# Exploring a minibinder for a DUF3253 protein

The target is a DUF3253 domain-containing protein from Pleosporales.

Target sequence: MAIDDAQRDIVTRHADRLLTARDYPKTICPSEVARALSPAELSTLNAPDWRSTMDAIRAVVWEKREAGEVEVLQKGEVVRVERLEEIKGPMRVRLVKE

Starting binder, 76 residues: NPLFRYYFNRYQQAKSEEEREAVVREARRARRARRGLAGERVSEREREREEDEVQYWLMLALEEGGEEEAARALFA

The two are predicted to dock like this:
Amino acid sequence: MAIDDAQRDIVTRHADRLLTARDYPKTICPSEVARALSPAELSTLNAPDWRSTMDAIRAVVWEKREAGEVEVLQKGEVVRVERLEEIKGPMRVRLVKE
Amino acid sequence: NPLFRYYFNRYQQAKSEEEREAVVREARRARRARRGLAGERVSEREREREEDEVQYWLMLALEEGGEEEAARALFA
């Protein structure tokens, strides 16, 4: 789903909160962000349920990865692919270690 | 598969990340027991890899509805 700036801010707030609360090298997953959305936030996102927000959340995560803010992992290994559509299956996310 | 259903239901119903992590640890132990590996020592790194794999499959079922695939991968 395509989202506007206000909708993106909602997703980013939850993602940032969860990412900063999780000590390196531990990770979060996009579904934690989706499941943190309130009913009012889901309505603002035009989402009938938390699962329908997953594509938008994965896109926000990928933007953070491209900006160098997070790394994305699958099965404990940092992924090296260049585009989000190359990801198959669930992903984990963590802040890049300083 | 009754083992998968048990652990996935608990993973789905968990109210905190700590609860989900506990489910993953328990599912890993059950998976090892089913494979005849109960009681074998493994390094912390190997344990973490196994937990990451278990979590991957539980997340697949949760996020994408791949329950049959996850059940086979974990408990076939």

Nothing here is measured: every structure and every effect on binding is a computer prediction.

## The third helix and its surroundings

Q: The binder's Glu63, on its third helix, hydrogen-bonds to the target's Ser31, rests against Ser31 and Met54, and forms a salt bridge with Arg58. Can I order glutamate 63 to phenylalanine without worrying about losing binding?

A: No, predicted binding drops, and no reliable bound arrangement emerges. A phenyl ring offers neither hydrogen bonding nor charge, which may be why. The starting binder remains the working design.

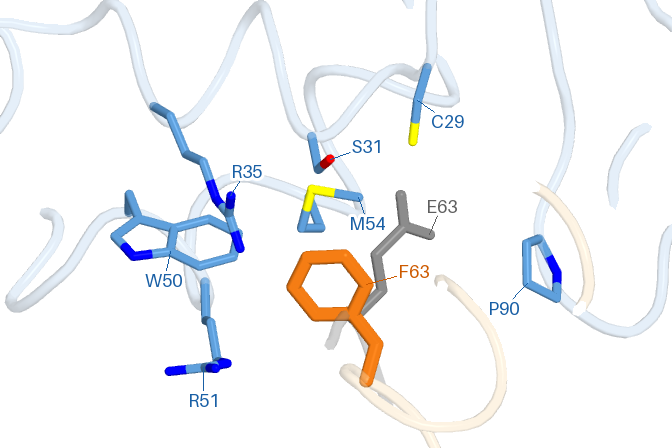
Glutamate 63 to phenylalanine near the target's Ser31 and Met54, with the old side chain gray, the new one orange and target residues blue. Dashes in these pictures mark polar contacts in a single prediction; the discussion ignores those that don't recur across predictions.

Q: On the same helix, Tyr56 lies against the target's Lys75 and Pro90. With tyrosine 56 to tryptophan, would the binder hold on more firmly?

A: Yes, far more firmly in the model, and this becomes the working design. Trp56 keeps those contacts, reaches Gly89 and hydrogen-bonds to Pro90's backbone. Its broad ring and NH donor plausibly suit this loop. Elsewhere, the binder's Arg20 pairs with the target's Glu32, and its Gln55 meets the target's Arg92.

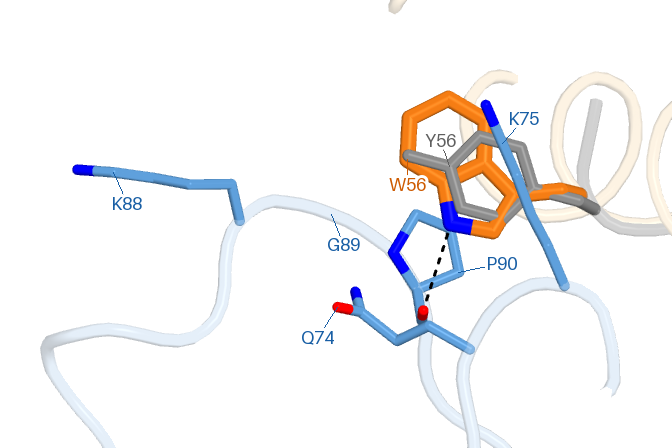
Tyrosine 56 to tryptophan beside the target's Lys75, Gly89 and Pro90.

Q: The binder's Gln12, on the first helix, has a backbone hydrogen bond with the target's Arg35. Does glutamine 12 to tryptophan help, hurt or do nothing?

A: It hurts predicted binding. The backbone bond survives, but the ring adds no contact, and the binder's Gln55 loses the target's Arg92. The bulk may shift the fit.

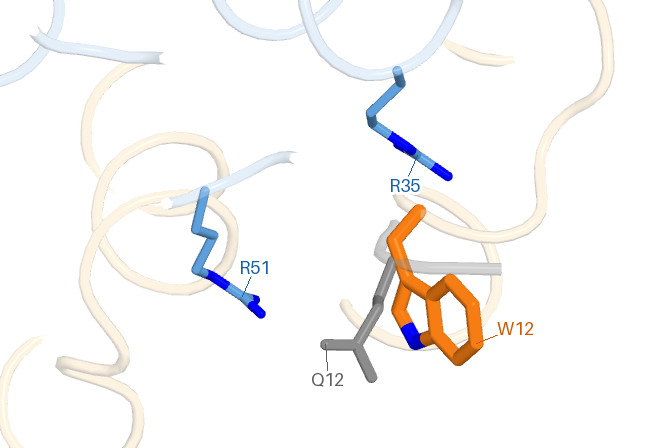
Glutamine 12 to tryptophan near the target's Arg35 and Arg51.

Q: The third helix's Leu62 touches the target's Trp50 and has a backbone hydrogen bond with Arg51. Does leucine 62 to phenylalanine make the binder less effective?

A: No, it is predicted to be about equally effective, so leucine stays. Phe62 keeps both interactions and reaches Arg35. That gain may be offset by losses between binder and target: Gln12 with Arg35, Arg20 with Glu32, and Met59 with Cys29.

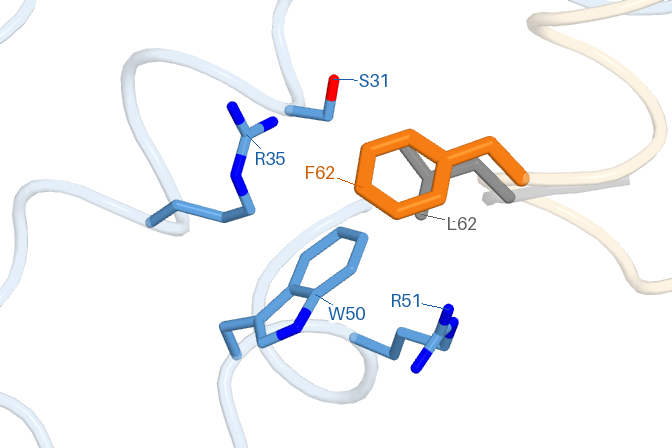
Leucine 62 to phenylalanine beside the target's Arg35, Trp50 and Arg51.

Q: The binder's Met59 nestles against the target's Cys29, Pro90 and Arg92. Which way does methionine 59 to tryptophan push binding?

A: Steeply downward in the prediction, with no dependable placement of the binder. Flexible methionine probably fits a space that a rigid double ring cannot.

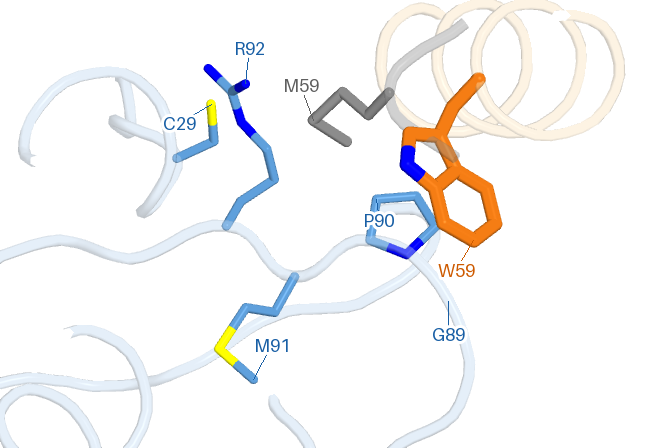
Methionine 59 to tryptophan among the target's Cys29, Pro90 and Arg92.

Q: A turn away, the binder's Gln55 leans on the target's Arg92. Is binding impaired by glutamine 55 to leucine?

A: Yes, severely, according to the model. Leu55 still touches Arg92, but the binder's Trp56 loses its hydrogen bond to the target's Pro90 while picking up Gln74. A polar side chain may be a better neighbor for the arginine.

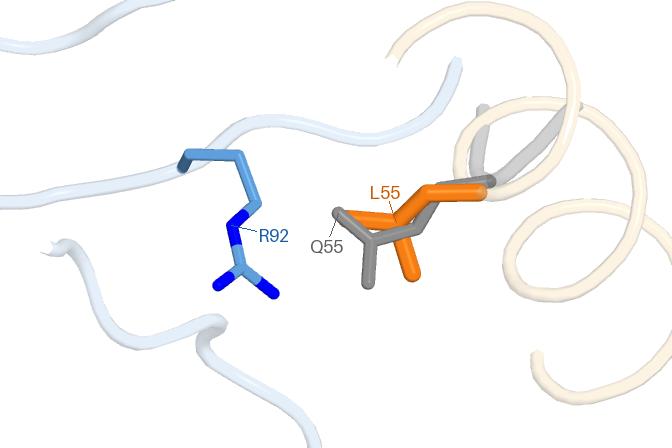
Glutamine 55 to leucine beside the target's Arg92.

Q: The binder's Glu63 still engages the target's Ser31, Met54 and Arg58. Is glutamate 63 to tryptophan safe to order?

A: No, computed binding falls sharply, and the complex has no trustworthy arrangement. As with phenylalanine, a bulky ring seems a poor replacement for the carboxylate.

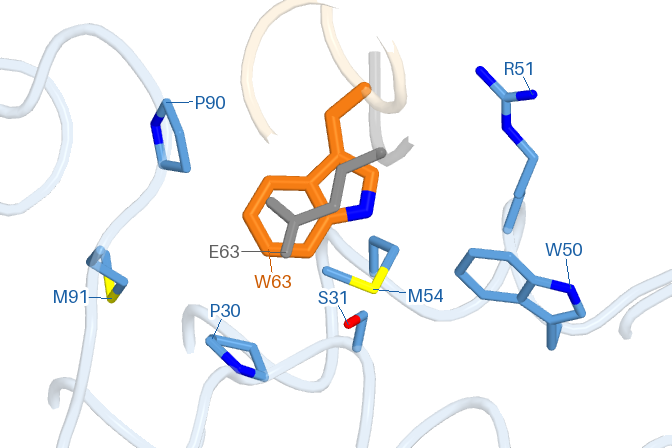
Glutamate 63 to tryptophan near the target's Ser31, Trp50 and Met54.

## Along the target's Lys75 and Pro90 loops

Q: The binder's Leu60 rests on the target's Pro90. Would leucine 60 to phenylalanine give a firmer hold?

A: Yes, the predicted hold is firmer, and Phe60 joins the working design. Its partner is still Pro90. Aromatic faces often stack well on proline, so the gain may lie in the quality of that contact.

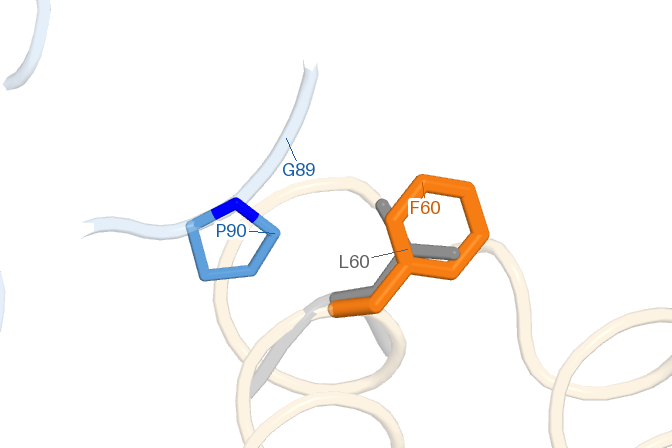
Leucine 60 to phenylalanine beside the target's Gly89 and Pro90.

Q: Earlier in the third helix, Asp52 touches the target's Lys75 and Gly76. How does aspartate 52 to asparagine rate: helpful, harmful or neutral?

A: Helpful, the model says, and it is carried forward. Asn52 touches only Lys75, and removing a negative charge beside lysine is no obvious advantage. The binder's Arg20 no longer sits near the target's like-charged Arg35, which might contribute, but the local contacts leave the gain unexplained.

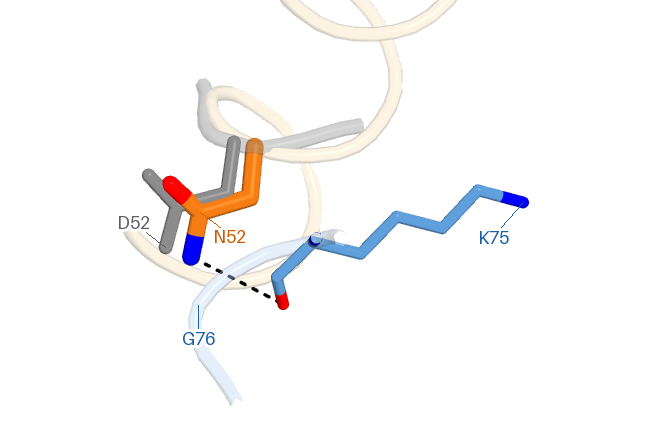
Aspartate 52 to asparagine beside the target's Lys75 and Gly76.

## Around the target's arginines and Pro90

Q: In this working design, the binder's Glu63 contacts the target's Ser31 and Met54, with a hydrogen bond to the serine. Does glutamate 63 to arginine make the binder less effective?

A: Yes, far less effective in the prediction, which cannot place it with confidence. Arginine is longer and reverses the charge near the target's Arg58, so being polar is apparently not enough.

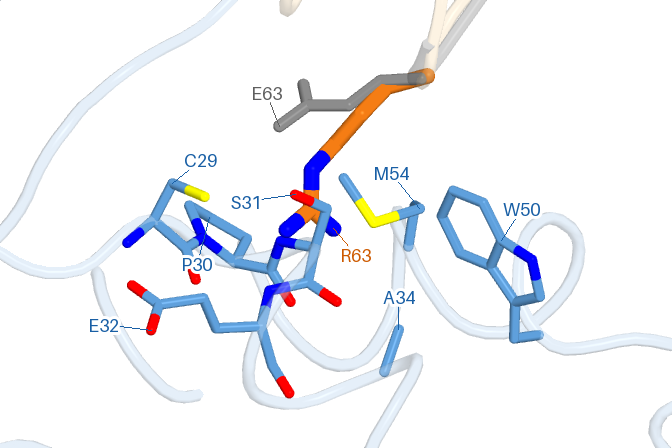
Glutamate 63 to arginine, overlaid on the earlier design's pose, near the target's Ser31 and Met54.

Q: Tyr11, on the binder's first helix, only grazes the target's Arg92. In which direction does tyrosine 11 to glutamine move binding?

A: Downward, as modelled. Gln11 makes no lasting target contact. The binder's Glu17 and Met59 both lose their interactions with Arg92, and its Arg20 approaches the target's like-charged Arg22. The tyrosine may support its neighbors more than its own contact suggests.

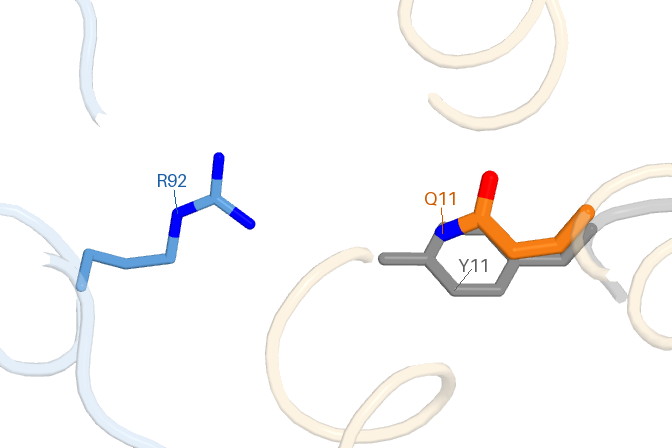
Tyrosine 11 to glutamine near the target's Arg92.

Q: The binder's Trp56 covers the target's Lys75, Gly89 and Pro90 and hydrogen-bonds to Pro90's backbone. Does tryptophan 56 to tyrosine impair binding?

A: Yes, predicted binding is impaired. Tyr56 covers the same residues but bonds to Lys88's backbone instead. The binder's Glu53 gains a salt bridge to the target's Lys75, while its Arg20 again nears the target's Arg35. Both comparisons favor tryptophan, perhaps for its larger face and its bond to Pro90.

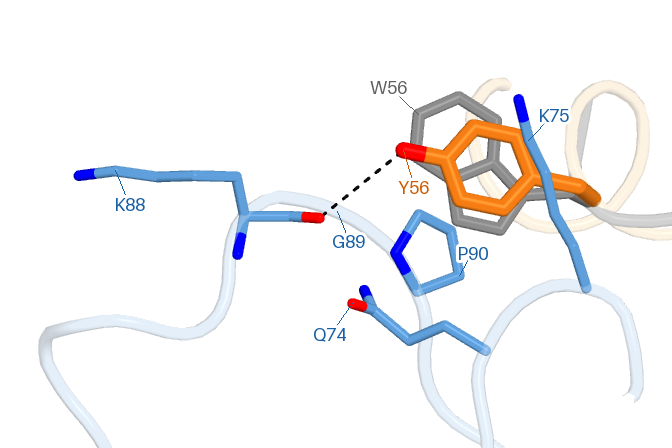
Tryptophan 56 to tyrosine beside the target's Lys75, Lys88, Gly89 and Pro90.

Q: On the binder's second helix, Glu17 touches the target's Arg22, forms a salt bridge with Arg92 and lies near the like-charged Glu32. Can I order glutamate 17 to lysine without risking binding?

A: No, expected binding plummets, and no convincing complex forms. Facing these arginines with a positive charge probably outweighs any relief near Glu32.

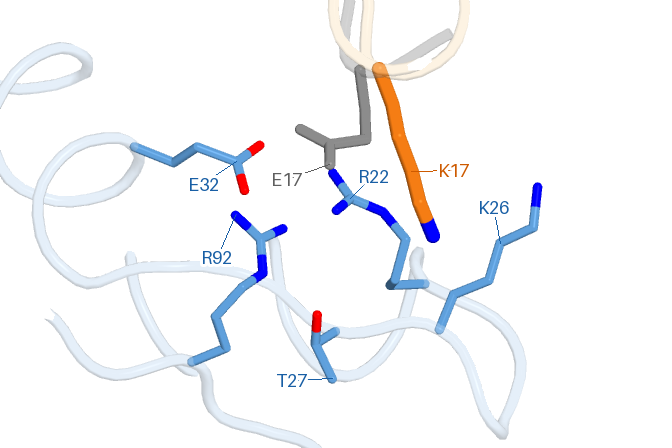
Glutamate 17 to lysine, overlaid on the earlier design's pose, near the target's Arg22, Glu32 and Arg92.

Q: The binder's Leu62 sits against the target's Trp50, with its backbone bond to Arg51. Would leucine 62 to valine tighten the grip?

A: No, the modelled grip loosens. Both interactions persist, so the contacts alone don't explain it. Valine is shorter and less comfortable in helices than leucine or phenylalanine, and either trait could matter.

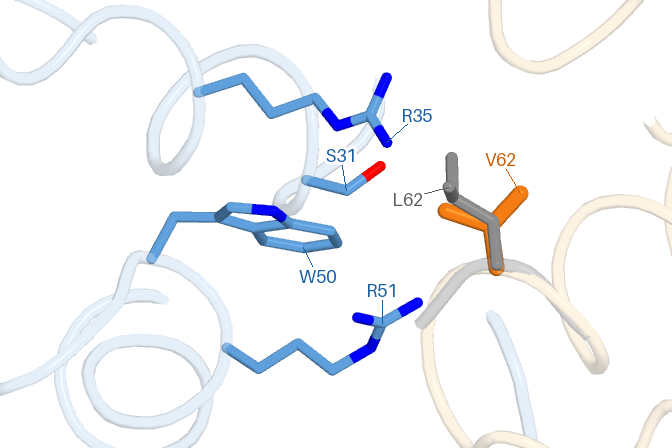
Leucine 62 to valine beside the target's Trp50 and Arg51.

Q: The binder's Gln55 still touches the target's Arg92. Is glutamine 55 to tryptophan a help, a hindrance or neither?

A: A major hindrance to predicted binding. Trp55 spreads across Cys29, Pro90 and Arg92, but the binder's Glu17 loses its salt bridge to Arg92. Like leucine, it seems to disturb neighboring interactions that glutamine permits.

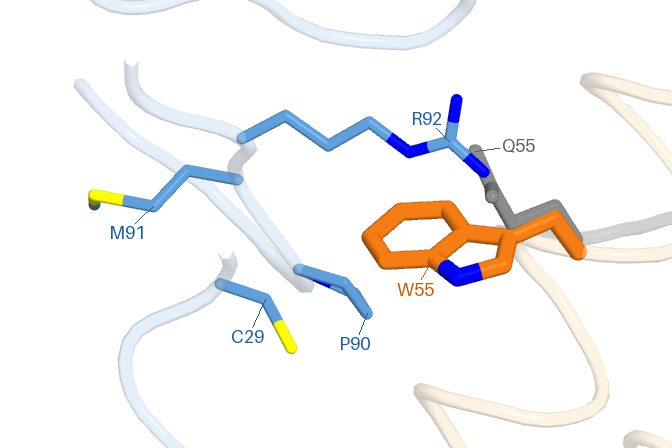
Glutamine 55 to tryptophan among the target's Cys29, Pro90 and Arg92.

Q: Glu21, on the binder's second helix, just brushes the target's Lys26. Does glutamate 21 to aspartate weaken the binder?

A: Yes, it is predicted to be less effective. Asp21 gains a salt bridge with the target's Arg22, but the binder's Glu63 loses its hydrogen bond to Ser31. The binder's Glu17 and Arg20 also draw close to the target's like-charged Glu32 and Arg35, respectively. These changes may outweigh the new bridge.

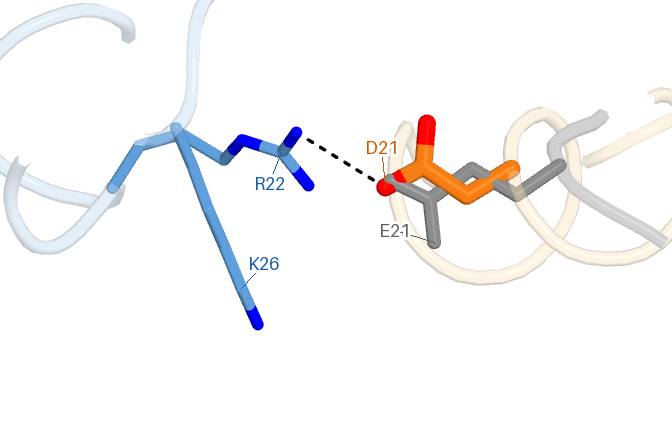
Glutamate 21 to aspartate near the target's Arg22 and Lys26.

Q: The binder's Phe60 lies on the target's Pro90. Where does phenylalanine 60 to leucine take binding?

A: Down, in the computed result. Leu60 still touches Pro90, and the binder's Glu18 and Glu21 gain salt bridges to the target's Arg22. However, the hydrogen bonds from Trp56 to the target's Pro90 and from Glu63 to its Ser31 disappear, and the binder's Arg20 nears the target's Arg35. The ring may help seat the helix.

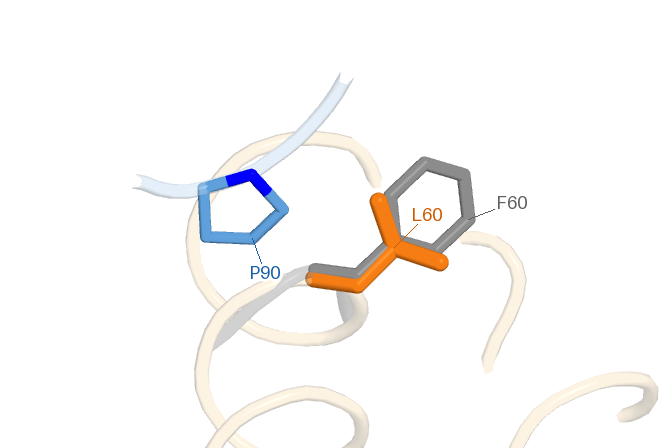
Phenylalanine 60 to leucine beside the target's Pro90.

Q: With Phe60 and Asn52 now present, the binder's Glu63 touches the target's Met54 and hydrogen-bonds to Ser31. Is binding impaired by glutamate 63 to tryptophan in this setting?

A: Yes, heavily, by prediction. This time the binder is placed, with Trp63 against Cys29, Ser31, Met54 and Pro90. The Ser31 hydrogen bond is gone, and the binder's Arg20 nears the target's Arg35. Wider contact apparently cannot replace glutamate's chemistry.

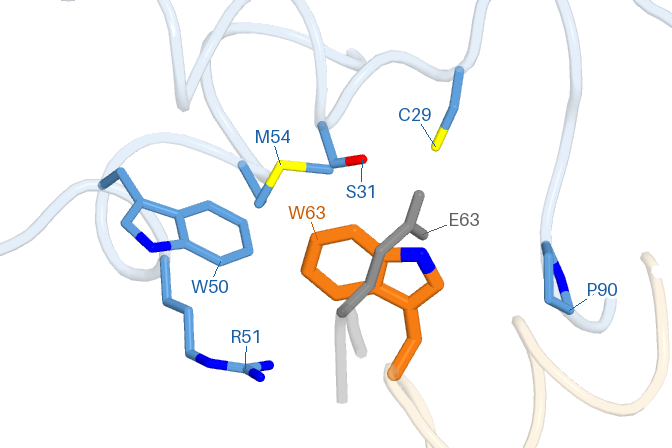
Glutamate 63 to tryptophan among the target's Cys29, Ser31, Met54 and Pro90.

## The interface as a whole

The best design comes from round 9 and carries tyrosine 56 to tryptophan, leucine 60 to phenylalanine and aspartate 52 to asparagine. It is predicted to bind far better than the starting binder, with a confidently modelled interface.

Final sequence: NPLFRYYFNRYQQAKSEEEREAVVREARRARRARRGLAGERVSEREREREENEVQWWLMFALEEGGEEEAARALFA

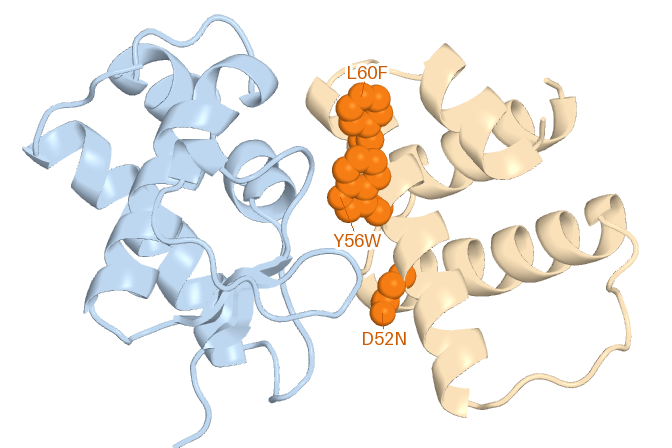
The final complex, with the target pale blue, the binder pale orange and side chains that differ from the start as orange spheres.

The predictions favor a third helix that presents aromatic rings to the target's Pro90 loop: tryptophan at 56, which also bonds to the backbone, and phenylalanine at 60. Around them, they prefer neutral asparagine at 52, polar glutamine at 55 and flexible methionine at 59. Position 62 takes leucine or phenylalanine against the target's Trp50. The binder's Glu63, facing Ser31, and Glu17, facing Arg92, are best kept, as are its Tyr11, Gln12 and Glu21.

The predictions discourage positive charge at binder positions 17 and 63, tryptophan at 12, 55, 59 and 63, phenylalanine at 63, leucine at 55 and valine at 62. They also argue against extra contacts that come at the cost of existing hydrogen bonds or salt bridges.